Scientist: How does a small helical binder hold a surface where charged side chains lie among nonpolar patches? It has to cover the greasy parts without stranding a charge away from water. Our target is a HigA family addiction module antidote protein from Phaeovibrio sulfidiphilus.

Target sequence: MPLHEGTFGLSLPCSGSKGGGIDAVERKNRVPHPGEVLQRTFIDPNGLGINQLARYLGVPAGRVSTIVNGQRAVSADTAVRLARFFGTTALYWMNLQARYDLAQAEESLERQAAAPIPTMAEVLAQPAPVAAPEKKEGRSFLGFPFRKGG

Starting binder, 74 residues: MSPAQRYMLDEPRDILSALRDARRRARRNGGDRATLRRVRKVRRILRQMARDALLAFGPALGPELAALVREVLA

The two are predicted to dock like this:
Amino acid sequence: MPLHEGTFGLSLPCSGSKGGGIDAVERKNRVPHPGEVLQRTFIDPNGLGINQLARYLGVPAGRVSTIVNGQRAVSADTAVRLARFFGTTALYWMNLQARYDLAQAEESLERQAAAPIPTMAEVLAQPAPVAAPEKKEGRSFLGFPFRKGG
Amino acid sequence: MSPAQRYMLDEPRDILSALRDARRRARRNGGDRATLRRVRKVRRILRQMARDALLAFGPALGPELAALVREVLA
Repeated sequence: MPLHEGTFGLSLPCSGSKGGGIDAVERKNRVPHPGEVLQRTFIDPNGLGINQLARYLGVPAGRVSTIVNGQRAVSADTAVRLARFFGTTALYWMNLQARYDLAQAEESLERQAAAPIPTMAEVLAQPAPVAAPEKKEGRSFLGFPFRKGG
Repeated sequence: MSPAQRYMLDEPRDILSALRDARRRARRNGGDRATLRRVRKVRRILRQMARDALLAFGPALGPELAALVREVLA
């Protein structure tokens, strides 16, 4: 999903004479939470209320409201229920969630200033170090840039 | 066609129209590189929207949305 906030169901701004439509889409290329898609593409066009939808889905209203507000993930259970009610596949909802989760994880990794993760191809293409003894003066103790997961 | 499918149709149509306009402008300007980069980005977005519609509804796509998806993914 080409994904800025509310990509599906997002009306494009009226373009100026200079191709403003593609500029607006390009600038807002973010991955929306599945709840935003649910609200804009499925709830609003059908005139549904949050409590009404929750009743049809057989779930607590709080589940639907927190999904729509971006505070709760669409689980596989919810995806199946949405699929049956709206006539979609369940995989559609799981795919929206996966794309959002991946975008959030990538953002989080960048914020942590994590050491760059090489590709396997990059690692395999490197020659073996010839005379590269580990010198403690060349790096901080315990603060080596490469991290091991806990 | 469900209201969701109808709603899914409108934005891709607008994007496709904007894409055609931008492509025409780039051709008039001798292959304007900045515009061509934008066209590629927007085309990628449009193709993802089409794939999402196909994943959502598959064989149950209404004929108008199916035609748009087919055009975009061709």

Colleague: Every structure and outcome here is a computed prediction, not a measurement. Initially, the binder's first helix lies against target residues including T41 and P45, while its second runs past the target's E26, R99 and Y92. Each round compares one binder mutation with the baseline, the best design so far.

Scientist: What does G30P do, in the loop between those helices?

Colleague: It is predicted to bind far better and becomes the baseline. Neither glycine nor proline here keeps contact with the target, though binder A4 and R38 gain packing against target T41 and D23, respectively. Proline restricts the backbone, so it may steady the helices' arrangement.

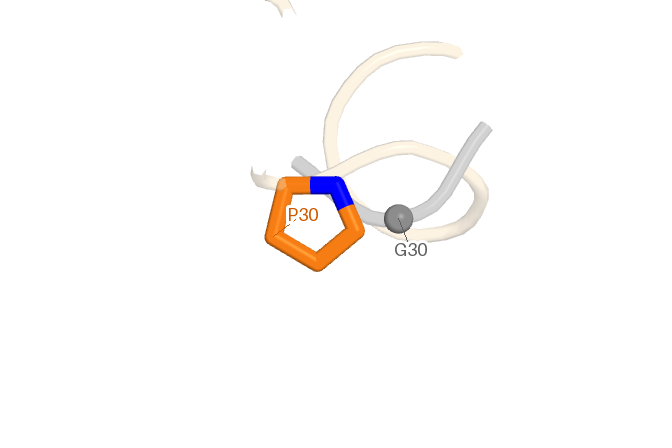
G30P has no target residue near enough to draw; close-ups show old side chains in gray, new ones in orange and target residues in blue. These views use one predicted model apiece and draw its polar contacts as dashes; the discussion ignores those that don't recur across predictions.

Scientist: And K41M, in the second helix?

Colleague: That is a poorer predicted binder. Lysine forms a salt bridge with target E26, whereas methionine only grazes target V25, E26 and N29. Binder A18 and R38 also lose packing. A nonpolar side chain may suit this polar spot badly.

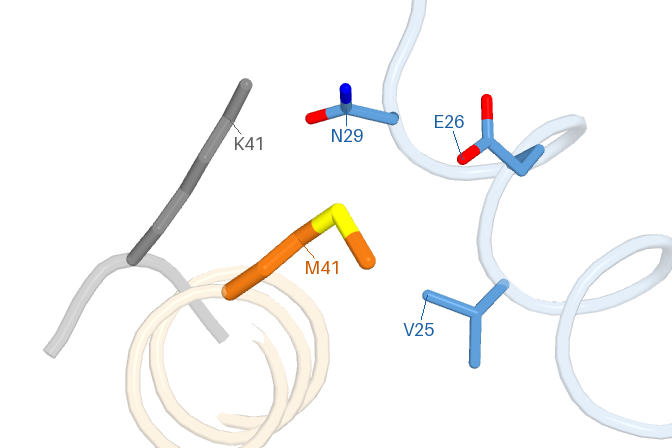
K41M beside target V25, E26 and N29.

Scientist: What about P12S, in the first helix?

Colleague: It is predicted to be strongly beneficial and joins G30P in the baseline. Neither residue has a lasting target contact, but the pose shifts. Binder Y7 gains a hydrogen bond to target R40, binder E11 a salt bridge to target K28, and binder I15 packing against target A24, while contacts with target I22 and D23 are lost. Proline disrupts helical hydrogen bonding, so removing it plausibly lets the helix settle better.

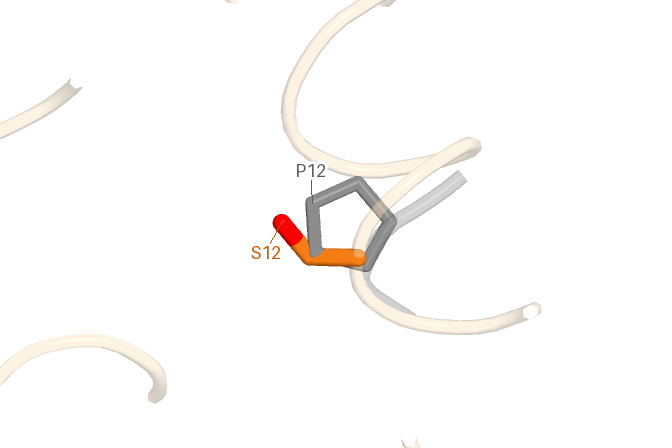
P12S, with no target residue close enough to show.

Scientist: How does Y7D fare?

Colleague: It is predicted to bind far worse. The first-helix tyrosine lies against target R40, T41 and P45 and hydrogen-bonds to that arginine. Aspartate offers only a hydrogen bond to target T41, probably a poor substitute for the ring's broad surface.

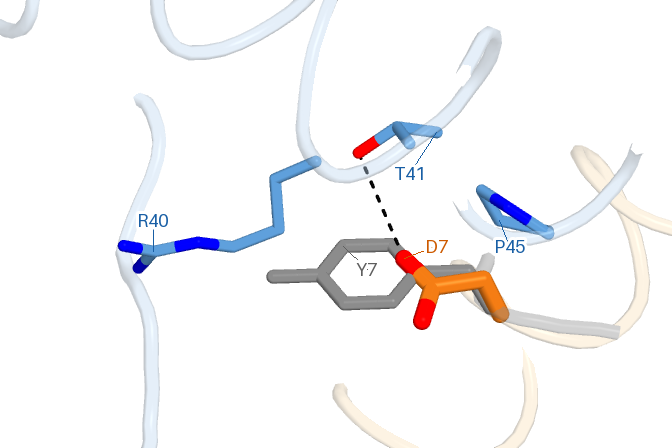
Y7D with target R40, T41 and P45.

Scientist: What happens with K41Q?

Colleague: The change is predicted to be neutral, so the baseline stays. Glutamine gives up the salt bridge to target E26 and hydrogen-bonds to target N29, which lysine rests against. Losing that bridge therefore seems insufficient to explain the methionine result.

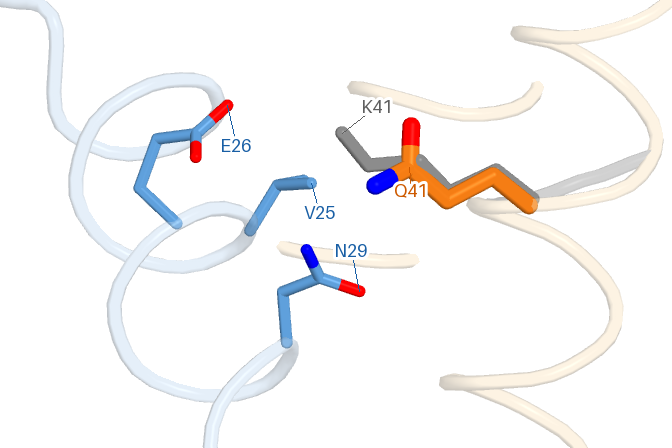
K41Q near target V25, E26 and N29.

Scientist: And D52V, further along the second helix?

Colleague: It is predicted to be severely deleterious. Aspartate forms a salt bridge with target R99, which valine cannot do. That pairing may be an anchor, but the variant cannot be placed reliably on the target, so its contacts are unknown.

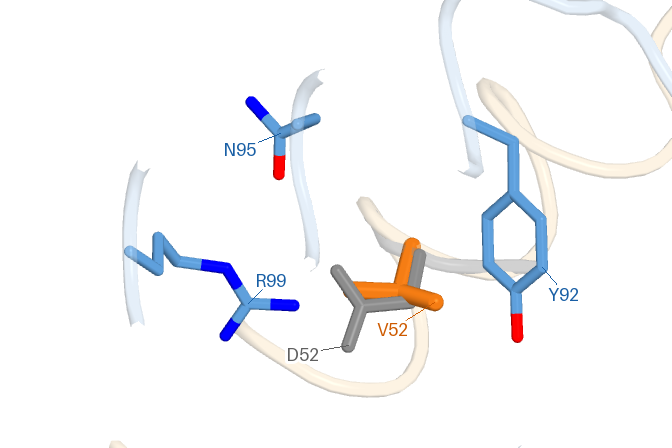
D52V laid onto the earlier design's pose, with target Y92, N95 and R99.

Scientist: What does the charge reversal E11R do?

Colleague: It makes a poorer predicted binder. Glutamate on the first helix pairs with target K28, while arginine finds no stable partner. The pose moves, binder Y7 loses its hydrogen bond, and binder I15 leaves target A24 and K28. Repulsion from that lysine is a plausible cause.

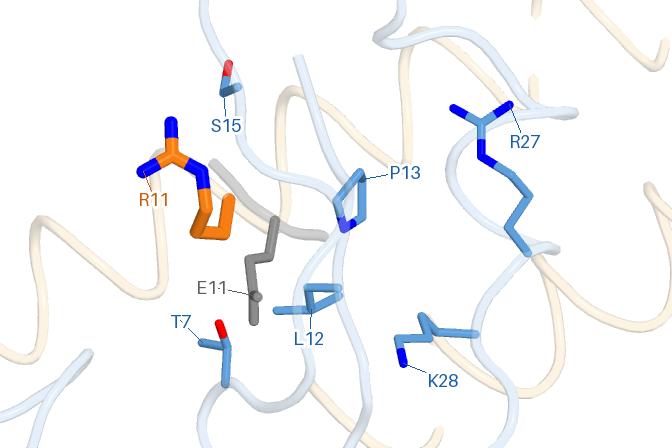
E11R with target residues including L12, R27 and K28.

Scientist: How about P3A, near the binder's amino terminus?

Colleague: That is predicted to be harmless, without improving the baseline. Proline touches target P45 and N46, and alanine keeps only the former. The hydrogen bond from binder Y7 to target R40 also goes, suggesting that tyrosine's packing matters more.

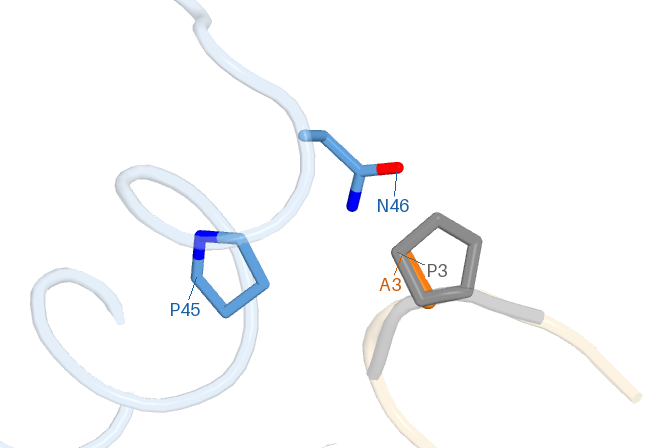
P3A beside target P45 and N46.

Scientist: And I45F, in the middle of the second helix?

Colleague: It is predicted to bind worse. Isoleucine sits against target K28 and N29, whereas phenylalanine meets target A24 and V25 in a shifted pose. Binder E11 loses its salt bridge and binder I15 some packing, so the ring may be too bulky for the baseline arrangement.

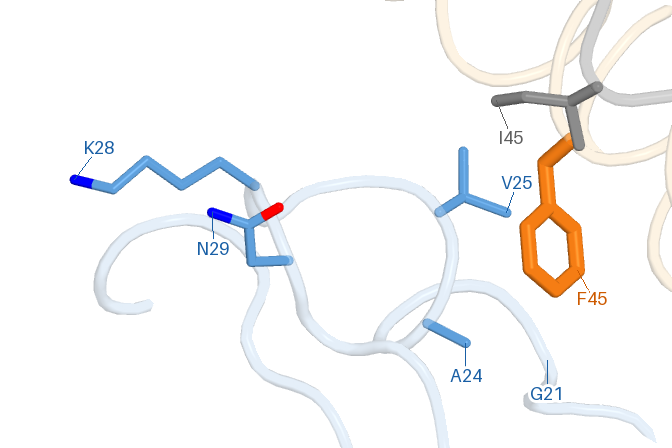
I45F among target A24, V25, K28 and N29.

Scientist: What about M49F, one turn along?

Colleague: This mutation is predicted to be harmful. Both side chains contact target K28, but with phenylalanine, binder I15 leaves that lysine and binder E11 and K41 lose their salt bridges. Flexible methionine perhaps fits where a rigid ring disturbs its neighbors.

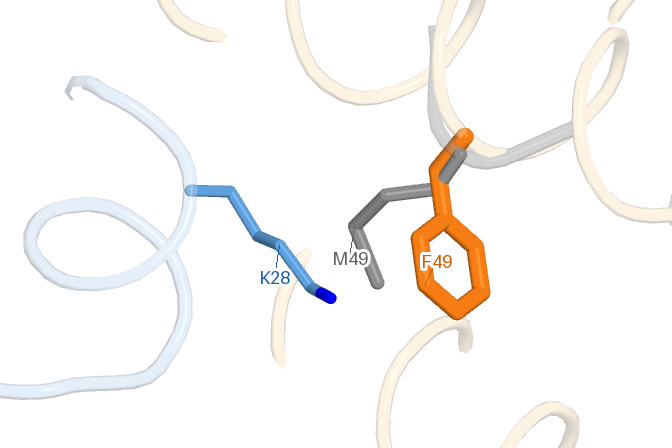
M49F next to target K28.

Scientist: How does Q48R compare?

Colleague: Predicted binding is about the same, and glutamine stays. Both residues reach from the second helix to target R99. Arginine adds a hydrogen bond to the backbone of target K28 but brings positive charge near both of these basic residues, so the effects may cancel.

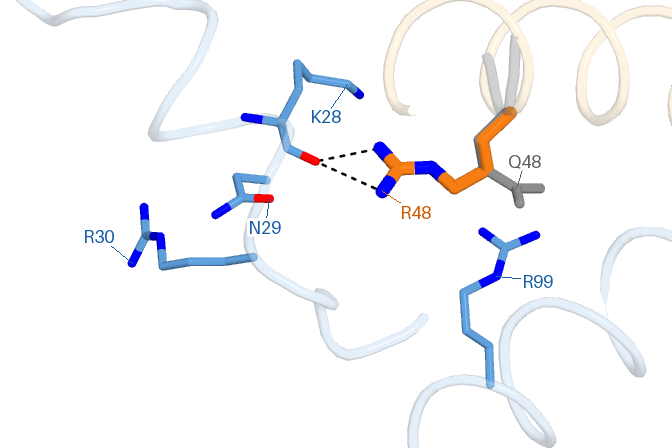
Q48R with target K28, N29, R30 and R99.

Scientist: What comes of the round with P3Q?

Colleague: It is predicted to be neutral and is not kept. Glutamine preserves proline's contacts with target P45 and N46, although binder Y7 loses its hydrogen bond. This helix end appears tolerant.

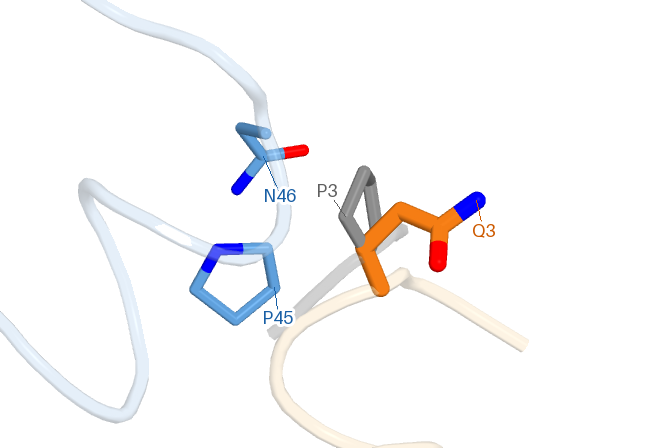
P3Q alongside target P45 and N46.

Scientist: And D14S, in the first helix?

Colleague: It is neither a better nor a poorer predicted binder, so aspartate remains. The old side chain only brushes target K18 and the new one target A24, leaving apparently little to gain or lose.

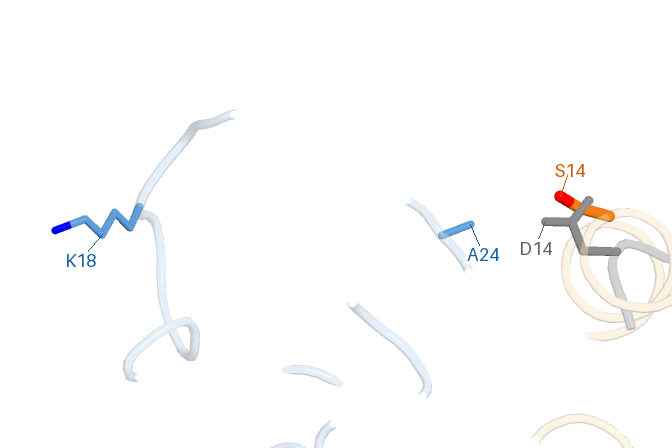
D14S with target K18 and A24.

Scientist: What does L55M do, late in the second helix?

Colleague: The swap is predicted to be harmless, and the baseline holds. Like leucine, methionine nestles against target L91, Y92 and N95 and keeps a backbone hydrogen bond to target T89. Binder Y7 loses its hydrogen bond, but either nonpolar chain seems to cover this patch.

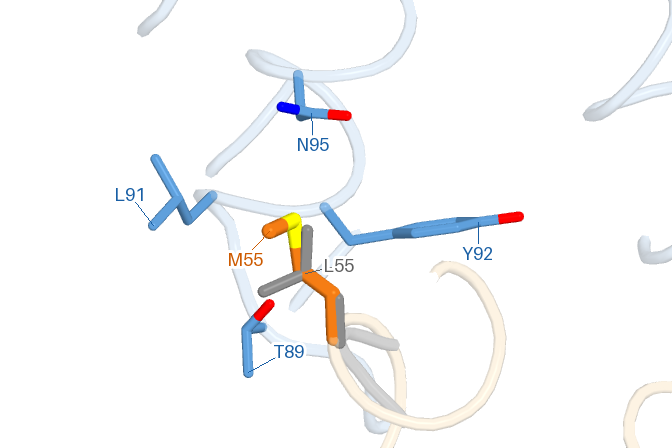
L55M among target T89, L91, Y92 and N95.

Scientist: What about reversing a charge with K41D?

Colleague: It is predicted to bind about as well and is not adopted. Aspartate loses lysine's contacts with target E26 and N29. Meanwhile binder R38 meets target V25 and binder R44 hydrogen-bonds to target N29, which may compensate.

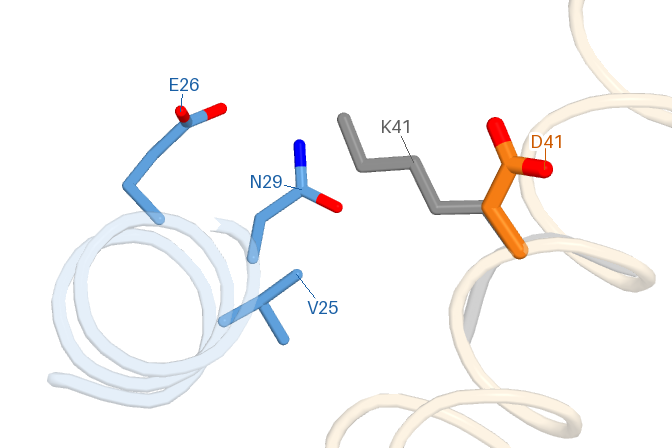
K41D with target V25, E26 and N29.

Scientist: And R38Y, a turn earlier?

Colleague: This round is predicted to be neutral, so arginine stays. It only skims target I22, V25 and E26. Tyrosine settles against that valine, but binder K41 loses contact with target N29, possibly an even trade.

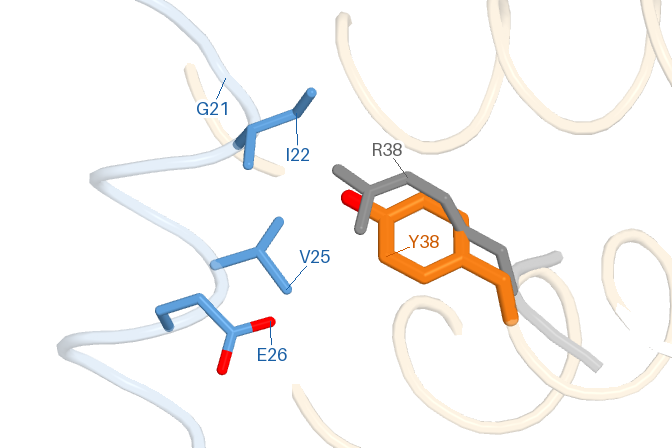
R38Y near target G21, I22, V25 and E26.

Scientist: How does E11Y fare?

Colleague: It is a far poorer predicted binder. The salt bridge to target K28 disappears, and in a shifted pose tyrosine lies against target L3, H4, E5 and L12, hydrogen-bonding to the backbone of that glutamate. Binder I15 leaves target A24 and V25, and binder Y7 loses its hydrogen bond. With E11R, this suggests that the pairing with target K28 helps position the first helix.

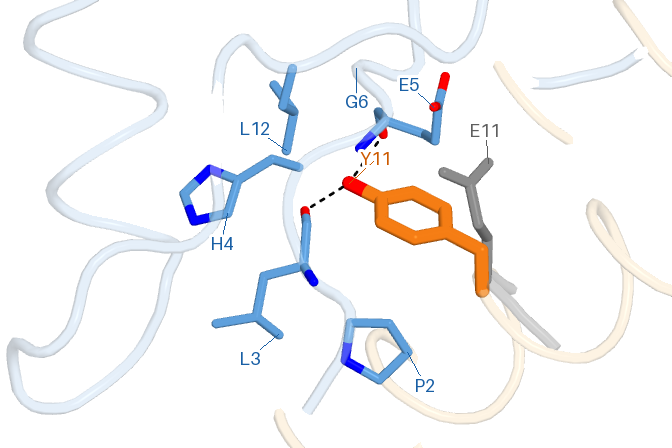
E11Y, with the old binder laid onto the new pose, near target L3, H4, E5 and L12.

Scientist: Which design is best overall?

Colleague: The one carrying G30P and P12S, which is predicted to bind far better than the start and has a confidently modelled interface.

Its sequence is: MSPAQRYMLDESRDILSALRDARRRARRNPGDRATLRRVRKVRRILRQMARDALLAFGPALGPELAALVREVLA

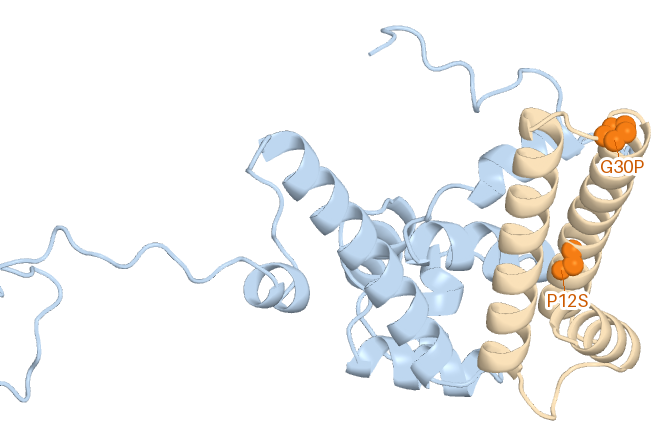
The final complex, with the target pale blue, the binder pale orange and the side chains changed by G30P and P12S as orange spheres.

Scientist: So what does this target want from a binder?

Colleague: The predictions favor attention to the backbone: proline in the binder's loop at 30, and serine rather than proline in its helix at 12. At the interface, they favor the aromatic binder Y7 against target R40, T41 and P45, and acidic residues at binder positions 11 and 52 facing target K28 and R99. Binder I15, I45 and M49 supply nonaromatic packing around that lysine, while leucine or methionine at 55 covers the patch around target Y92.

Binder positions 3, 14, 38 and 48 tolerate the replacements tried, and 41 accepts the polar ones. The predictions argue against methionine at 41, phenylalanine at 45 or 49, aspartate at 7, and giving up the acid at either 11 or 52.